The target is TsaE, the tRNA threonylcarbamoyladenosine biosynthesis protein, from Eubacteriales.

Target sequence: MEFNVCSINETTNLGIEIGKLLNSGDIICLTGDLGTGKTHITKGIALGLDIKDDITSPTFTIVNEYDEGRLKLNHFDVYRVNDPDEIYAIGFDDYIFSDSVSIIEWANYIEDILPDDFLHINIEKNLEKGDNYRKITLTPYGKRYDYIKELKI

Starting binder sequence: RRRTLLAISAKYSGRKVVVRFYFRDDDGRRRWLRVTFPLPEDASPERRRRAEERAEEVAEEMSELAETLDYEELRALIREANRRARREFR

Computed backbone of the complex, before any changes:
Amino acid sequence: MEFNVCSINETTNLGIEIGKLLNSGDIICLTGDLGTGKTHITKGIALGLDIKDDITSPTFTIVNEYDEGRLKLNHFDVYRVNDPDEIYAIGFDDYIFSDSVSIIEWANYIEDILPDDFLHINIEKNLEKGDNYRKITLTPYGKRYDYIKELKI
Amino acid sequence: RRRTLLAISAKYSGRKVVVRFYFRDDDGRRRWLRVTFPLPEDASPERRRRAEERAEEVAEEMSELAETLDYEELRALIREANRRARREFR
């Protein structure tokens, strides 16, 4: 599924609608270059989960956990990961196979350890269409994510 | 050189903000320590934001210092960070 958005607000609103559909234990793999709006869509998803905390991009942590929504959220950012021991030290499998929702920014950096089934969200710029234009592609991997096809924007 | 501070995680909840530091000690054993910023459930939005800012500051400081300090030095800094957090968020 592809969505064309032209503002930060539209990116956030798409995230909100995704967050409303999520189920316990869902895994979202989020990819896109720096400045494409990965954190904006993550903020939207957190809003759709009724999480009240302000979501920021983790700079010095690998994961930030939030437990005050309709589902718990583990927000990963693996951009700064240089050594697999960083991932192993936090018990990555314990997060991913929990009843929390996990959002993994820069998930392509750790493809070798991701499970087979996840919701993939890719964000691309296209400067010919404007500075705020984003193409957002949702790809369900596994039947549990087929619910995303019900998304209405 | 084998890294002492392996990873940092944070947890944001209604009752506290917690930063965890995952270490490998001198014997190669994995350990973790934490800094806790206590918050009553009715804490103001401003007080919650301050605890989150302090948590980010501690994570930044430990990440930078871990490039030069050993496990026992980092452990001592974490103990001091906890004492400061209890005083500030008493």

All structures and outcomes here come from a prediction model rather than measurement, and real binding may differ.

## Trial 1

The binder changes K to N at position 11, Y to F at 22 and R to K at 30, one in each strand. How does its predicted affinity compare with that of the working design, the best so far and for now the starting sequence?

Prediction: It falls short. Neither binder is placed reliably on the target, so contacts cannot explain the difference. The starting sequence stays.

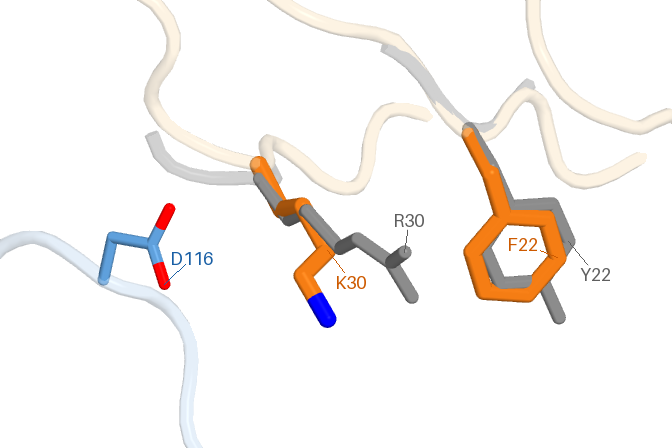
Y to F at 22 and R to K at 30 with target D116, the old binder overlaid on the new pose, with old side chains gray, new ones orange and target residues blue. Each close-up shows one of several predicted models, with close polar atoms joined by dashes; a bond that most other predictions lack is treated as absent in the text.

## Trial 2

Take I to V at position 8 and A to D at 10, in the first strand, with E to V at 56, in the first helix. Is this set expected to be affinity-enhancing, affinity-reducing or neutral?

Prediction: Affinity-reducing. The binder still has no dependable position on the target, leaving no contacts to interpret. The changes are dropped.

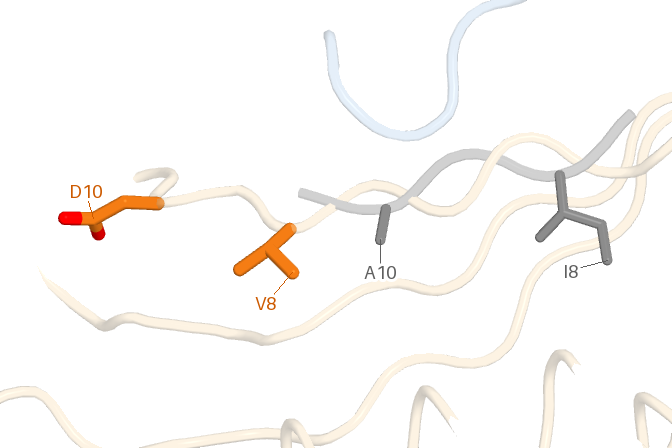
I to V at 8 and A to D at 10, the old binder overlaid on the new pose, with no target residue near enough to draw.

## Trial 3

Does W to T at position 32, in the third strand, make this a weaker binder in the model?

Prediction: No, a much stronger one, and the change is kept. The binder now docks, its first strand pairing with the target's strand at V63 and E65. T32 itself makes no lasting contact with the target, so the benefit is probably indirect. Threonine suits a strand, and the bulky tryptophan may have hindered this arrangement.

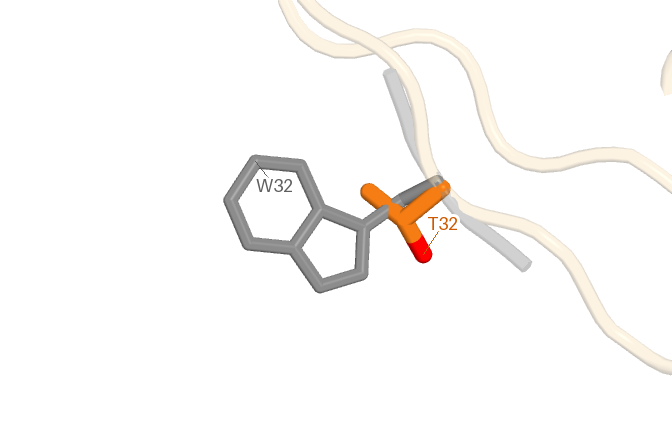
W to T at 32, with no target residue near enough to draw.

## Trial 4

What do A to F at position 10, Y to V at 12 and E to R at helix position 52 do to predicted affinity?

Prediction: They reduce it sharply and are discarded. Binder A10 and Y12 make backbone hydrogen bonds to the target's strand, and Y12 also lies against target N64 and Y66. The variant no longer docks reliably. Arginine should relieve the repulsion between binder E52 and target D53, so the strand changes are likelier causes, perhaps through a rigid ring crowding position 10.

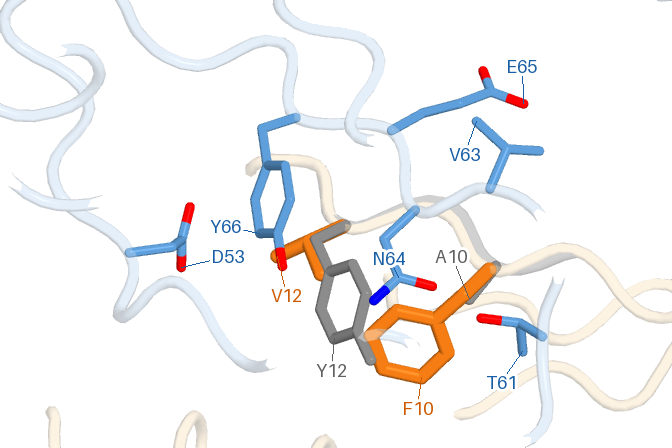
A to F at 10 and Y to V at 12, with target D53, T61 and V63 to Y66.

## Trial 5

Assess whether L to A at position 6, in the first strand, with E to F at 60, in the helix, damages modelled binding.

Prediction: It does, severely, and both are rejected. In the working design, L6 rests on target A89 and E60 on target F60, while the variant has no settled pose. Alanine may be too short to cover A89, or the new ring may crowd the target's phenylalanine.

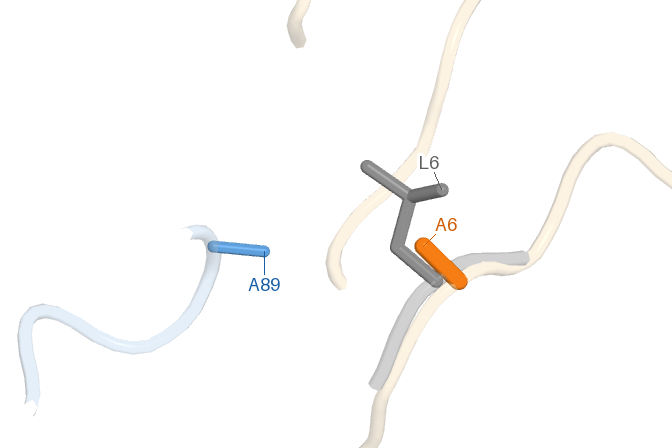
L to A at 6, with target A89.

## Trial 6

Consider S to A at position 13, G to A at 14 and E to Q at 52. How does this variant compare with the working design in predicted affinity?

Prediction: It far outperforms it, and all three carry forward. At the end of the first strand, A13 settles against target D67, which serine only grazed. In the following loop, A14 keeps the backbone hydrogen bond to target E68 and adds packing there.

Binder E52 held a negative charge near target D53, whereas neutral Q52 hydrogen-bonds to the backbone of target D54. Trading repulsion for a bond plausibly helps, though the three contributions cannot be separated.

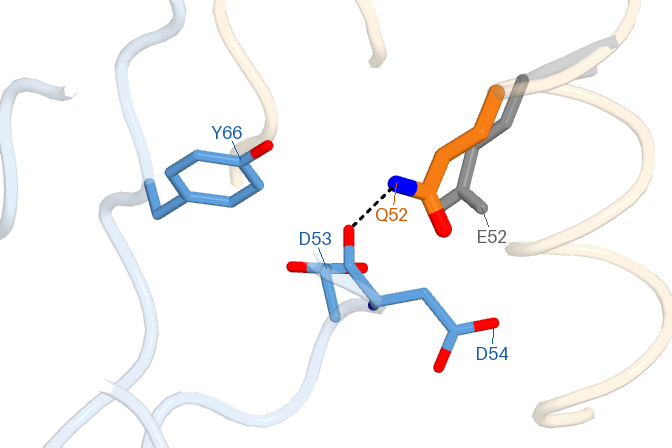
E to Q at 52, with target D53, D54 and Y66.

## Trial 7

Classify the expected effect on affinity of K to R at position 11 with Y to I at 12, both in the first strand.

Prediction: Affinity-enhancing, and both are kept. R11 retains the salt bridge to target D67 and now packs against it as well as E65. I12 preserves the backbone bonds to target E65 and D67 and the contact with Y66, while exchanging N64 for D53. Arginine's broad tip and isoleucine's preference for strands may outweigh the loss of a salt bridge between binder R30 and target D85.

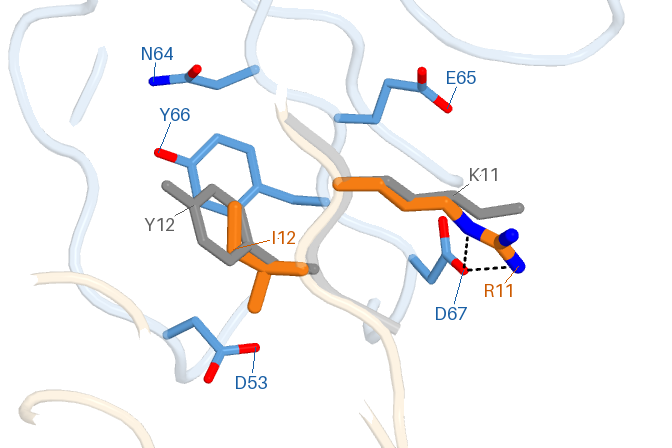
K to R at 11 and Y to I at 12, with target D53 and N64 to D67.

## Trial 8

Do A to Y at position 14 and E to L at 60 weaken predicted binding?

Prediction: Yes, and neither is kept. Y14 touches target E68 as alanine did, and L60 touches target F60 as glutamate did. Leucine looks a natural partner for an aromatic ring, but neither change finds a new neighbor, and the contacts leave the decline unexplained.

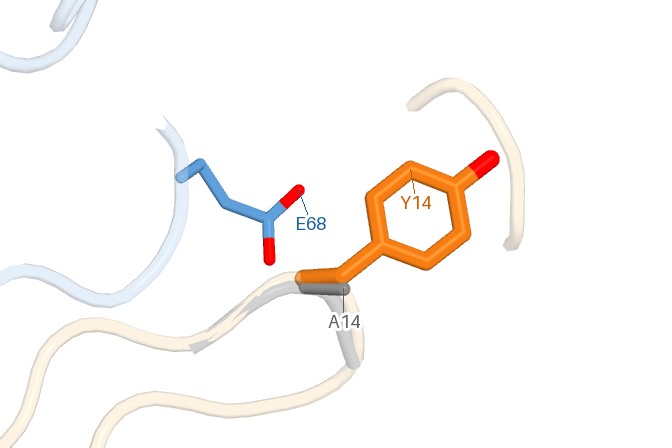
A to Y at 14, with target E68.

## Trial 9

Along the first helix, what do R to K at position 49, E to D at 56 and A to L at 59 do to computed affinity?

Prediction: They lower it greatly and are set aside. K49 keeps the salt bridge to target D54, and L59 presses on target F60, which alanine hardly reached. D56, however, loses glutamate's hydrogen bond to target T56 and most of its contact. Aspartate is one carbon shorter and probably cannot span the gap, though crowding by L59 could contribute.

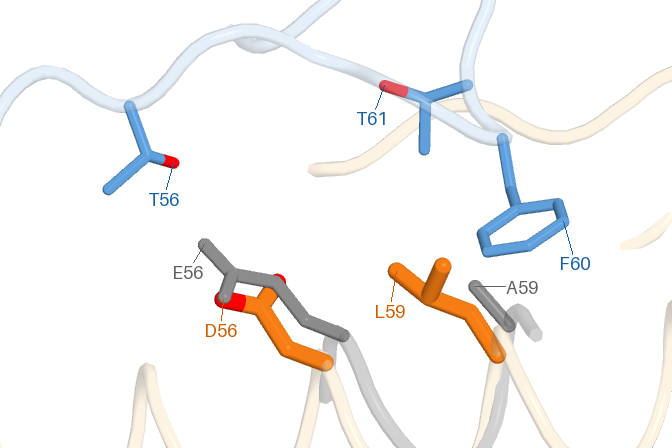
E to D at 56 and A to L at 59, with target T56, F60 and T61.

## Trial 10

Assess whether I to Y at position 12, with E to D at 60, harms expected binding.

Prediction: It does, so the working design stands. Y12 regains target N64 and keeps isoleucine's contacts, while D60 still meets target F60. Elsewhere, binder S63 gains contact with that ring, and binder R49 loses its salt bridge to target D54. These mixed shifts identify no clear cause.

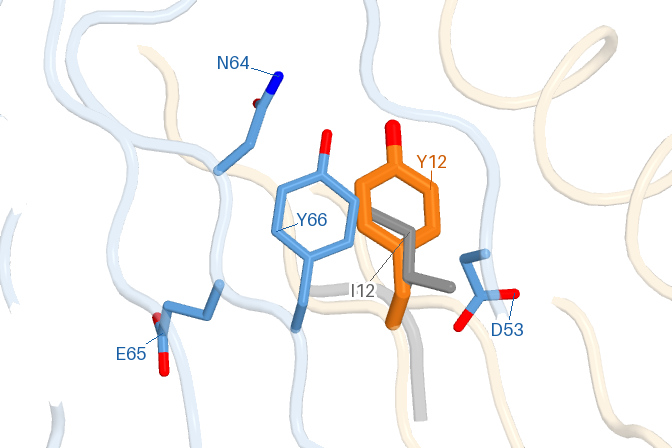
I to Y at 12, with target D53 and N64 to Y66.

## Trial 11

How does I to W at position 8, in the first strand, compare with the working design in modelled affinity?

Prediction: It falls far short and is rejected. I8 sits against target F60 and T61 and makes a backbone hydrogen bond with I62. With tryptophan, the binder has no reliable pose. This change acts alone, and its double ring is probably too large for a site where the two backbones meet.

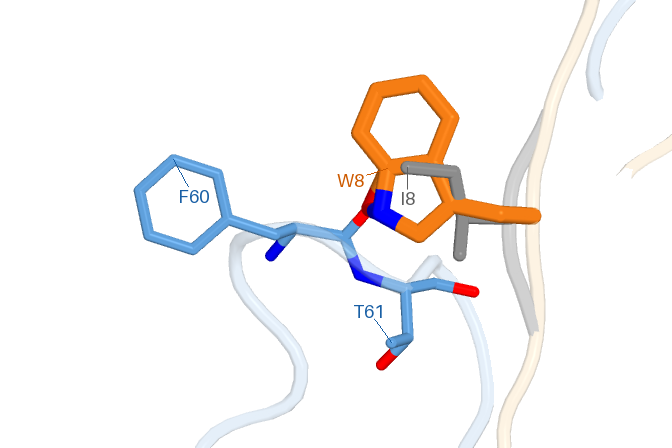
I to W at 8, with target F60 and T61.

## Trial 12

Classify R to Q at helix position 49 by its expected effect on affinity.

Prediction: Roughly neutral, so arginine stays. R49 forms a salt bridge with target D54, which glutamine only brushes. The bridge therefore seems to contribute little, perhaps because water competes for both charges.

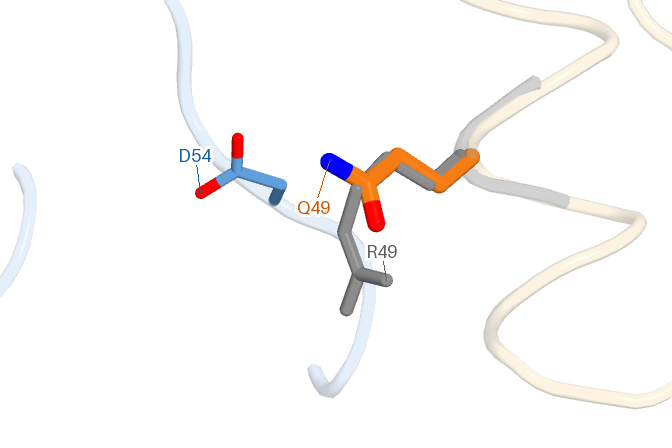
R to Q at 49, with target D54.

## Trial 13

Do I to L at position 12 and A to N at 14 make a weaker binder in the model?

Prediction: Yes, weaker, and both are dropped. L12 keeps the packing on target D53 and Y66 and the backbone bonds, and N14 still touches target E68. Between them, binder A13 loses contact with target D67. Leucine's different branching or the larger loop residue may shift the end of the strand.

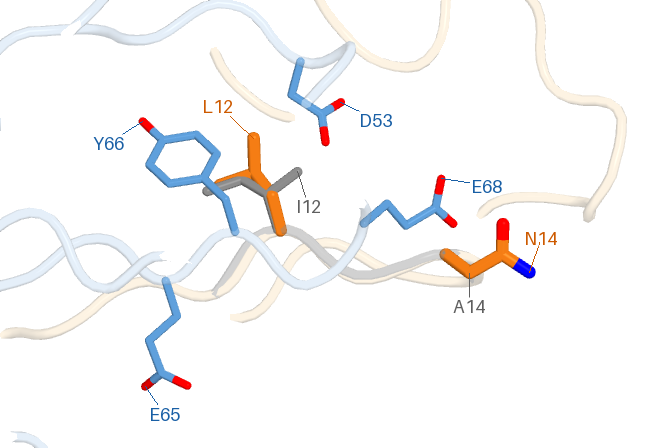
I to L at 12 and A to N at 14, with target D53, E65, Y66 and E68.

## Trial 14

What happens to predicted affinity with I to D at position 12, R to K at 24 in the second strand, and E to D at 56?

Prediction: It drops steeply, and none is kept. D12 retains the backbone bonds but brings a negative charge close to target D53. K24 loses arginine's salt bridge to target D85, and D56 loses its hold on target T56. Each is a plausible cost, and this is another large decline involving aspartate at 56.

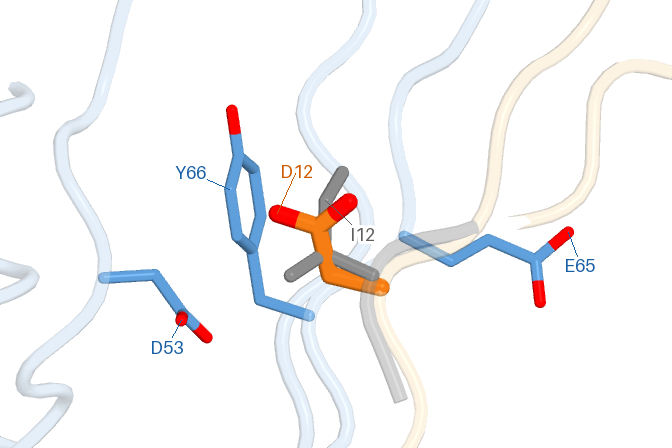
I to D at 12, with target D53, E65 and Y66.

## Trial 15

Assess whether R to K at loop position 3, A to E at strand position 7 and E to D at 60 damage computed binding.

Prediction: They do, badly, and are discarded. In the working design, R3 forms a salt bridge with target E86, A7 nestles against the same residue, and E60 meets target F60. The variant docks unreliably. D60 allowed docking in trial 10 and K3 stays positive, so suspicion falls on E7, a larger, negative side chain beside an acidic one.

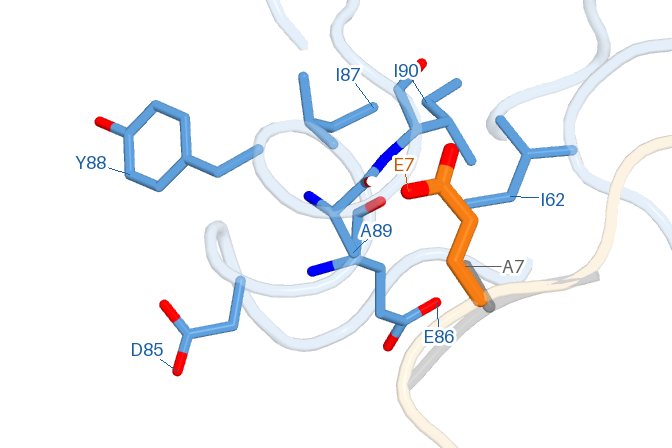
A to E at 7, the variant overlaid on the earlier design's pose, with target I62 and D85 to I90.

## Trial 16

The first strand takes I to Q at position 8, S to T at 9 and A to M at 10. How does its predicted affinity compare with the working design's?

Prediction: It is higher, and all three carry forward. Q8 stays against target T61 and hydrogen-bonds to the backbone of F60, although the backbone bond to I62 goes. T9 packs on target V63 and I90, where serine made only glancing contacts. M10 keeps its backbone bonds and reaches target T61 and N64.

Threonine's extra methyl and methionine's flexible chain probably fill space along the paired strands. Elsewhere, binder S63 gains target F60, and binder R3 loses its salt bridge to E86.

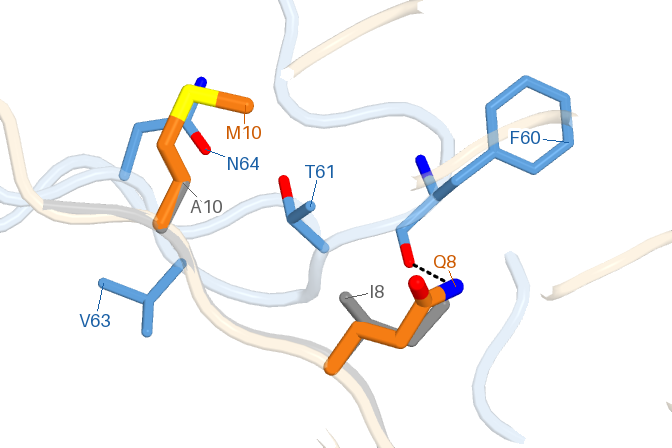
I to Q at 8 and A to M at 10, with target F60, T61, V63 and N64.

## Trial 17

Classify the expected effect on affinity of L to R at position 6, Q to I at 8 and R to D at 34, in the third strand.

Prediction: About neutral, so the working design stays. R6 trades packing on target A89 for a salt bridge with D85. I8 restores the packing on target F60 and the backbone bond to I62, which binder A7 now also touches. Position 34 has no steady target contact either way. These arrangements may be equivalent, or gains and losses may cancel.

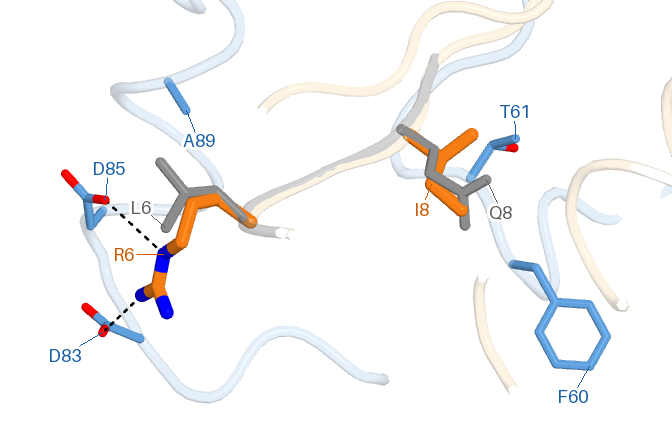
L to R at 6 and Q to I at 8, with target F60, T61, D83, D85 and A89.

## Trial 18

Does S to T at helix position 63 weaken modelled binding?

Prediction: No, it is essentially unchanged, and serine stays. Both side chains lie against target F60, so the extra methyl seems to add little. Binder R3 regains its salt bridge to target E86 without evident benefit.

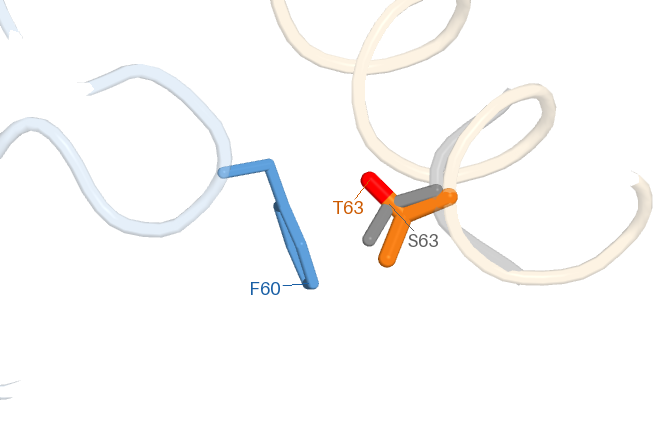
S to T at 63, with target F60.

## What the predictions favor

The best design comes from trial 16 and also carries the changes from trials 3, 6 and 7. It has a confidently modelled interface and is predicted to bind far better than the start.

Final binder sequence: RRRTLLAQTMRIAARKVVVRFYFRDDDGRRRTLRVTFPLPEDASPERRRRAQERAEEVAEEMSELAETLDYEELRALIREANRRARREFR

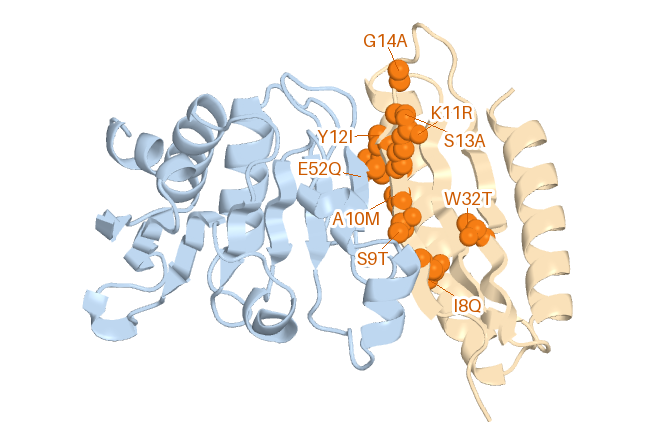
The final complex, with the target pale blue, the binder pale orange and side chains that differ from the start as orange spheres.

The predictions favor a binder whose first strand pairs with the target's backbone at V63, E65 and D67. Along it, the preferred set is isoleucine or glutamine at 8, threonine at 9, flexible methionine at 10, arginine at 11 facing target D67, and branched, nonpolar isoleucine at 12 against target Y66. Alanines suit 13 and 14, while L6, A7 and Y22 cover the target helix around E86, A89 and I90.

On the binder's helix, the model favors neutral glutamine at 52, glutamate at 56 long enough to reach target T56, and E60 and S63 against target F60. The salt bridge from position 49 appears dispensable. Most of these preferences come from grouped changes and remain inferences.

The clearest things to avoid are tryptophan at 8 and at 32, where threonine is strongly favored. More tentatively, the predictions disfavor a large ring at 10, larger residues at 14, a shortened side chain at 56, and negative charges at 7, 12 or 52 beside the target's acidic E86 and D53.